# Reading the interface of a minibinder against an HxlR-type protein

Our starting design is an 84-residue minibinder with three helices. Its target is an HTH hxlR-type domain-containing protein from a Gemmatimonadota bacterium.

Here is the target: MFTDRRTYTDFLANVLADRLKQLQALGLIRRRGTGRGATYALTEKGLDLLPAMLELVSWSARHDRHTAAPPDFVARIRRDREAVATALRKNLRRGYGLD

And here is the starting binder: SEELLDAIELEFLVLAIQVYEMFGPGPEISLEDALKLYKPVNEAATKLREYDKSGKGTEEDVVKTILKFVRDVKKTVKEIKDAN

In silico complex, binder last:
Amino acid sequence: MFTDRRTYTDFLANVLADRLKQLQALGLIRRRGTGRGATYALTEKGLDLLPAMLELVSWSARHDRHTAAPPDFVARIRRDREAVATALRKNLRRGYGLD
Amino acid sequence: SEELLDAIELEFLVLAIQVYEMFGPGPEISLEDALKLYKPVNEAATKLREYDKSGKGTEEDVVKTILKFVRDVKKTVKEIKDAN
């Protein structure tokens, strides 16, 4: 059990580093730069995961009317999962300049 | 299973990065900001693992966990953006 904030923060940083390494190995993110100034961004393959998350949220909303999900977001997913995913990917690509 | 839950955790992290890239201060995320987003990722993944281990989590519990995760990530990204 972690009782020191520095120890817990160090633990999370190590787990995060491992998770980022796994995402890189899967080709889902890329790293730019080195050391503490390094940054990360999603690859095209990573951007393609968004429809899967929307499907999971949509599936869950269909099976529980009392979910805390915003009603308009759920209705948009139910109506057209691919159009929502496409719009989000387009906005993200515009932000990256991946055209 | 544990393999599915590990994959779901990685998907949560990807989603958090997507939200950051859409609404954060820039298109690329620093390690420092990624650590801030990893807190809600870790919390959501831990909750789902607890449900799987106990066998007591309902579909409603899973949905609420996912939606809380989305809300927490959006809030964290907004806080990061507002601080810059």

The binder's first helix lies across a hydrophobic surface that includes target L23, L42, L50 and M53. In the following loop, binder E28 forms a salt bridge with target R32, while binder I29 pairs backbones with target Y40. The second helix covers target L12 and L16, and the third touches target A69.

Every structure and effect here is computed, not measured, and rests on a model's assessment of the interface. We compare each candidate with the incumbent, the best design so far.

## E21->A

One would expect the E21->A candidate to bind far more tightly than the starting design. The glutamate, on the first helix, rests against target L42 and hydrogen bonds to its backbone. Alanine meets target L92 instead, and the pose shifts: binder Q18 gains a hydrogen bond to the backbone of target G46, and binder L13 and F23 reach target R19 and F73, respectively. Perhaps a small, nonpolar side chain lets the whole helix settle better. We carry this mutation forward.

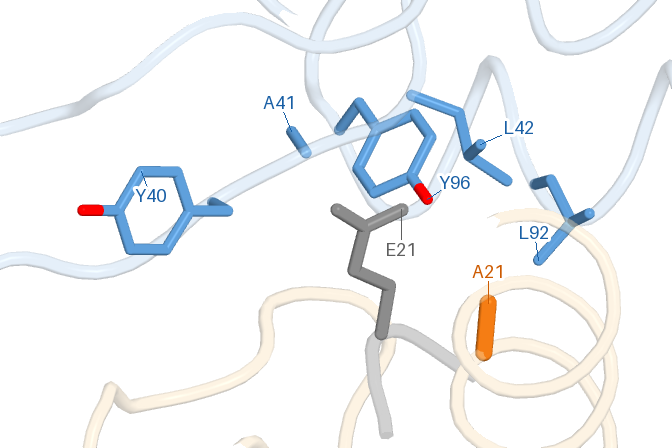
E21->A near target L42 and L92, with the old side chain gray, the new one orange and target residues blue. The close-ups each come from a single predicted structure, whose polar contacts are dashed; a bond that most other predictions lack is treated as absent in the text.

## V14->W

With V14->W, predicted affinity falls. Valine sits against target L23 and L49, and tryptophan adds target L28 and G46. But binder Q18 loses its hydrogen bond to that glycine, and other packing rearranges, suggesting that the large ring crowds its neighbours. We keep valine.

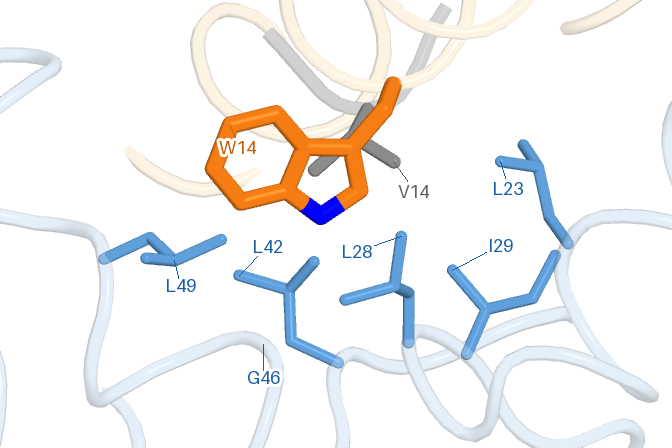
V14->W among target L23, L28, G46 and L49.

## V70->I

What V70->I does to modelled binding is leave it about as it is. This third-helix side chain trades target L56 for S60, so the extra carbon seems merely to move a contact. The incumbent stays.

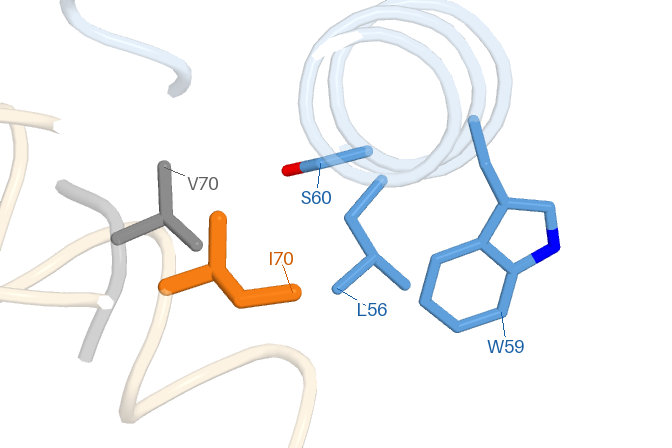
V70->I beside target L56, W59 and S60.

## L67->Y

We would expect the L67->Y candidate to bind about as tightly as the incumbent. Leucine lies against target W59, S60 and H63, whereas tyrosine meets target F73 in a shifted pose. The first helix gains some contacts while binder V63 and I66 leave target W59, and these changes may cancel. We keep leucine.

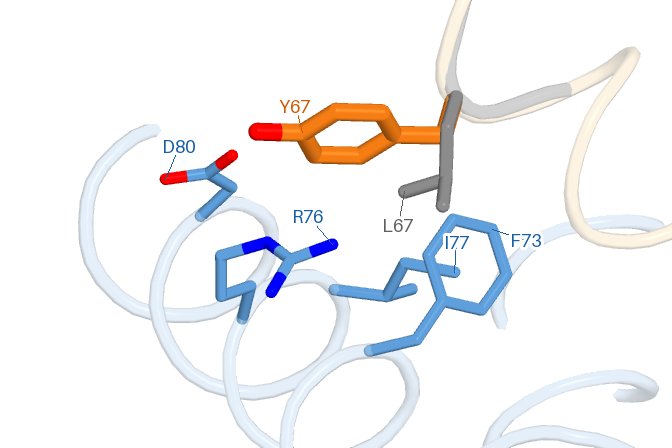
L67->Y near target F73, R76 and I77, with the old binder laid onto the new pose.

## K39->V

The next mutation is K39->V, and predicted affinity holds steady. The lysine, on the second helix, has no lasting contact with the target, and valine only grazes target L12. There is apparently little at stake here, and the incumbent stays.

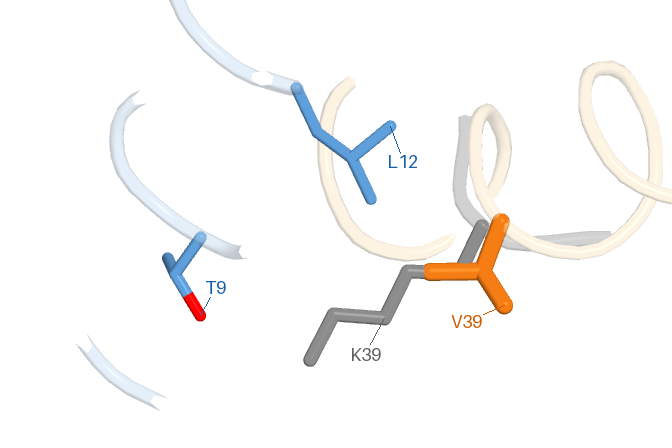
K39->V near target T9 and L12.

## E28->P

What E28->P does to predicted binding is weaken it greatly. This loop glutamate lies against target R32, T39 and Y96, forming a salt bridge with the arginine and a hydrogen bond with the threonine. Proline retains only the tyrosine contact. Its side chain can make neither polar interaction, which probably explains the loss. We keep glutamate.

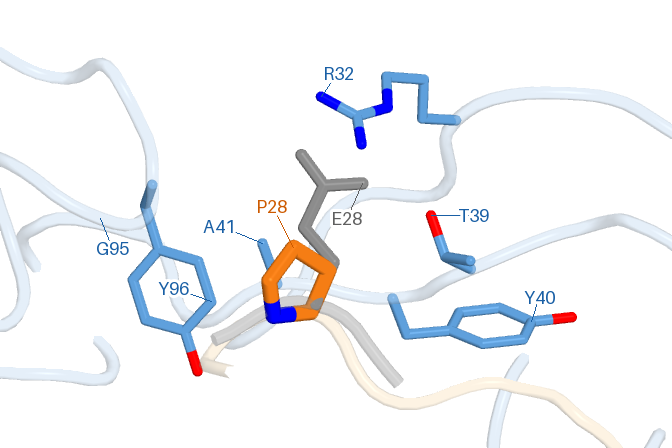
E28->P with target R32, T39 and Y96.

## L15->F

One would expect the L15->F candidate to bind more tightly than the incumbent. From the first helix, leucine touches target M53 and L56. Phenylalanine holds both and extends to target V57, so the larger ring plausibly covers this hydrophobic patch more fully. This candidate becomes the incumbent.

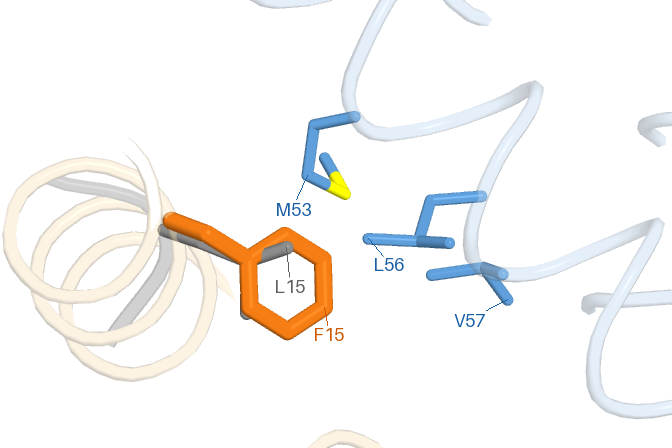
L15->F against target M53, L56 and V57.

## L67->M

When the binder takes L67->M, its computed affinity falls. Leucine in the incumbent touches target W59, S60, H63 and D64. Methionine loses the serine, and binder I66 slips off target W59, though these small changes need not be the cause. Leucine stays.

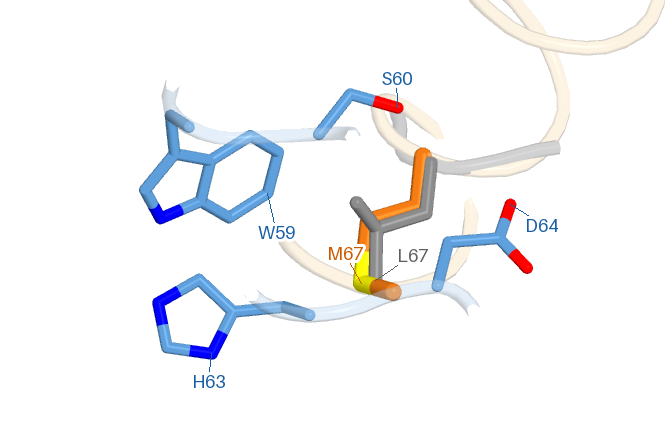
L67->M beside target W59, S60, H63 and D64.

## A21->N

The predicted effect of A21->N is to weaken binding sharply. Where alanine touches target L92, asparagine meets target L88 and makes a backbone hydrogen bond with target N91. The pose shifts, and despite some new contacts, binder F15 leaves target L56 and V57, and binder Q18 leaves target L49. Like glutamate, asparagine may be too large or too polar for the helix to sit well. We keep alanine.

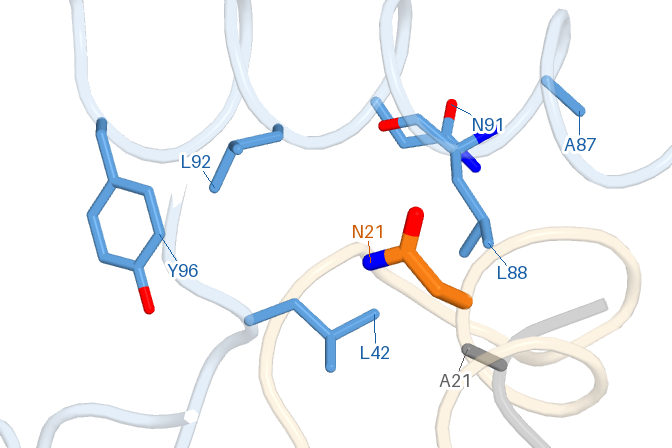
A21->N near target L88, N91 and L92.

## R71->K

We would expect the R71->K candidate to bind far more weakly than the incumbent. Both side chains form a salt bridge from the third helix to target D64, but lysine gives up the contact with target H66, and binder L67 loses target D64. Charge alone seems insufficient, and arginine's broad, flat tip probably matters too. Arginine stays.

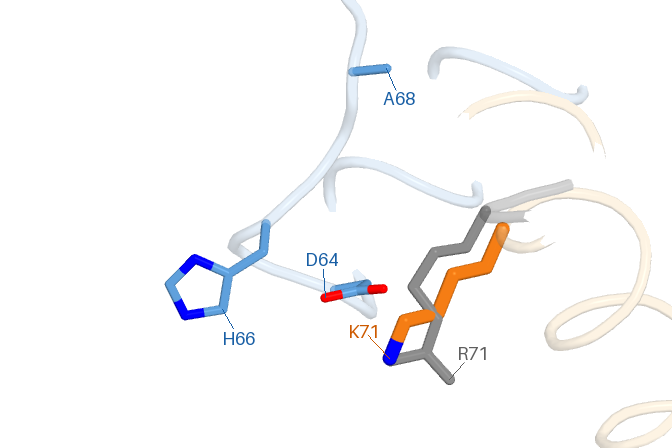
R71->K with target D64, H66 and A68.

## L10->F

With L10->F, modelled affinity drops. Either side chain touches target R19, Q22 and L23, but with phenylalanine present, neighbouring binder L13 loses target R19. The ring finds no new partner and may disturb the packing next door. We keep leucine.

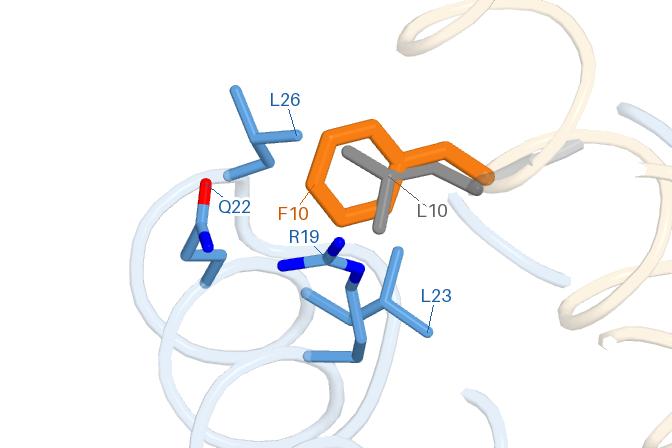
L10->F against target R19, Q22 and L23.

## K74->F

What K74->F does to predicted binding is strengthen it greatly. Lysine, on the third helix, lies against target V57, A68 and A69 and hydrogen bonds to target T67. Phenylalanine gives up that bond, keeps the packing and adds target P70, which binder F23 now reaches too. This largely nonpolar site presumably suits a ring better than a charge. We carry the mutation forward.

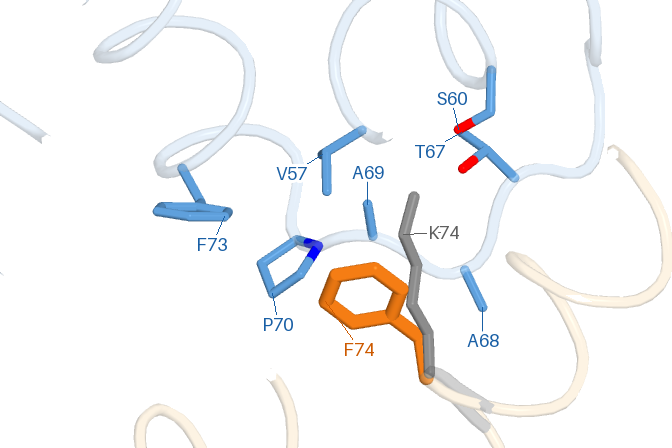
K74->F among target V57, T67, A68, A69 and P70.

## P27->K

One would expect the P27->K candidate to bind about as tightly as the incumbent. Both loop residues touch target G95 and Y96, with a backbone hydrogen bond to the latter. Lysine adds target N91 and L92, and binder E28 gains target A41, yet the extra contacts bring no evident benefit. Proline stays.

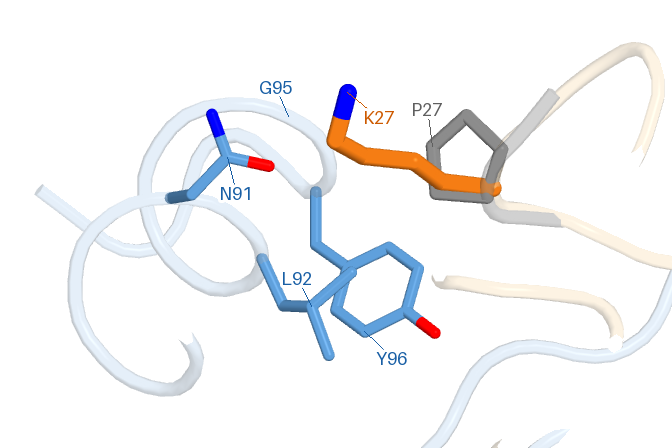
P27->K near target N91, L92, G95 and Y96.

## M22->I

The binder now takes M22->I, and its predicted affinity barely moves. Methionine, on the first helix, touches target M53, F73 and L88. Isoleucine loses only the phenylalanine, so that contact looks dispensable. The incumbent stays.

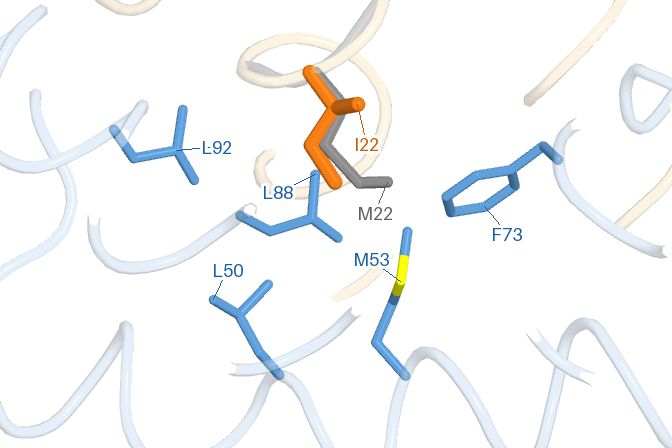
M22->I among target M53, F73 and L88.

## S30->D

S30->D leaves computed binding much as it is. Serine and aspartate alike only brush target A38 and T39, so the added charge in this loop probably has little to act on. We keep serine.

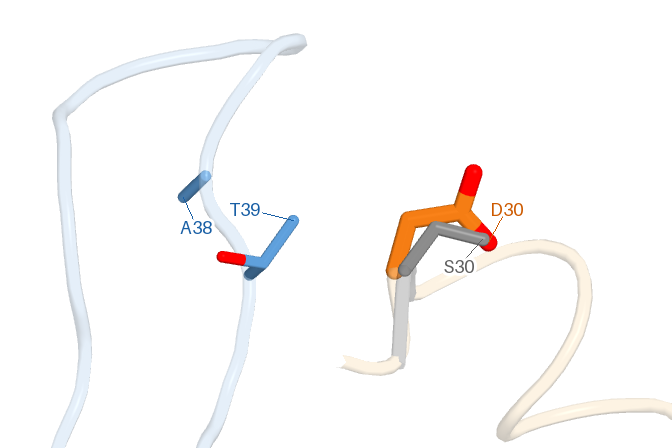
S30->D beside target A38 and T39.

## L67->I

We would expect the L67->I candidate to roughly match the incumbent in affinity. Isoleucine retains target W59, H63 and D64 but loses S60, and binder I66 leaves target W59. Notice that methionine makes the same changes and fares worse, so contacts do not explain the difference. Leucine stays.

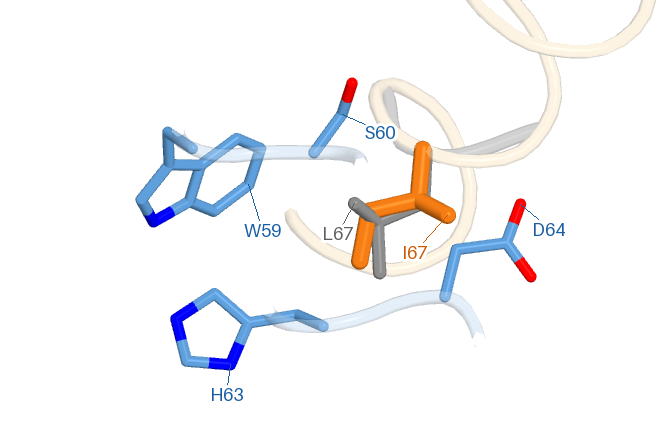
L67->I beside target W59, S60, H63 and D64.

## M22->W

With M22->W, modelled affinity holds steady. Tryptophan keeps methionine's partners and adds target L50, L54 and V57, while binder Q18 loses target L49 and L50. The ring's gain may be offset by its neighbour's loss. We keep methionine.

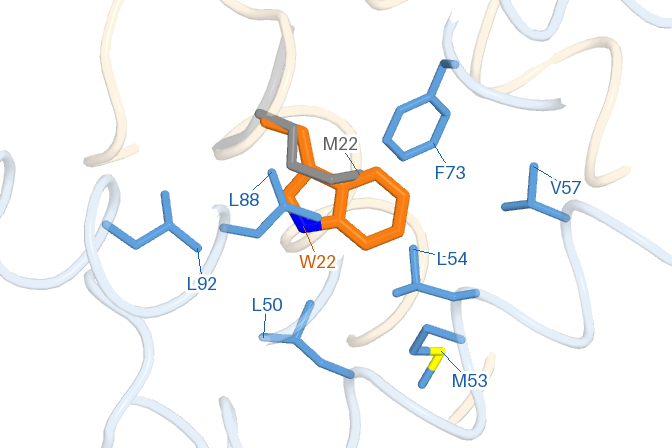
M22->W among target L50, M53, L54, V57, F73 and L88.

## L35->Q

What L35->Q does to predicted binding is leave it essentially unchanged. Leucine, on the second helix, touches target L12, A13 and L16. Glutamine retains the last two, which suggests that this spot does not require a fully hydrophobic side chain. The incumbent stays.

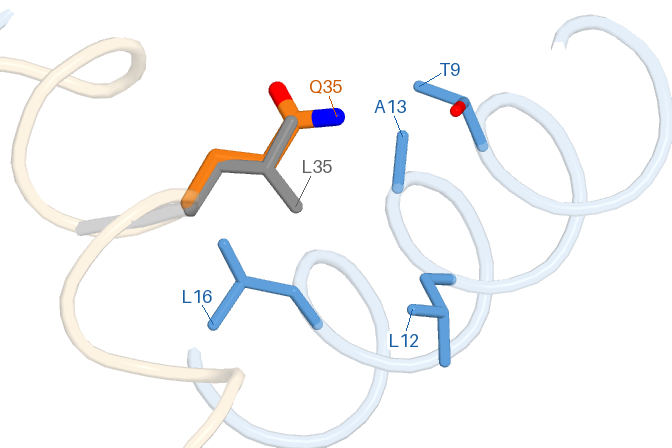
L35->Q near target L12, A13 and L16.

## E21->A, L15->F and K74->F together

The best design in this series carries these three mutations. Its interface is confidently modelled, and it is predicted to bind far more tightly than the start.

Here is its sequence: SEELLDAIELEFLVFAIQVYAMFGPGPEISLEDALKLYKPVNEAATKLREYDKSGKGTEEDVVKTILKFVRDVFKTVKEIKDAN

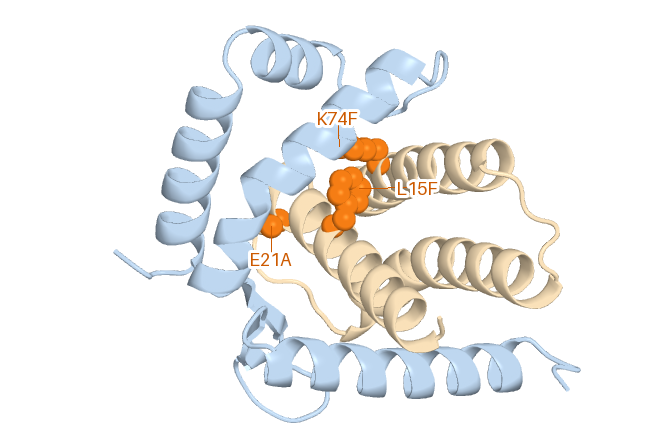
The final complex, with the target pale blue, the binder pale orange and the side chains that differ from the start as orange spheres.

So what does this target want from a binder? The predictions favor aromatic rings at binder positions 15 and 74, covering the nonpolar surface from target M53 and V57 to P70. Elsewhere on the first helix they favor modest nonpolar side chains: leucine at 10 and valine at 14, both against target L23, and alanine at 21, facing target L92. They also favor two charged anchors, binder E28 for target R32 and T39, and binder R71 for target D64 and H66.

On the binder, the predictions argue against bulky rings at 10 and 14, larger polar residues at 21, proline at 28, methionine at 67 and even the conservative lysine at 71. Positions 22, 27, 30, 35, 39 and 70 tolerate the mutations tried without benefiting. Added bulk seems to pay where it reaches nonpolar target surface and leaves the neighbouring contacts intact.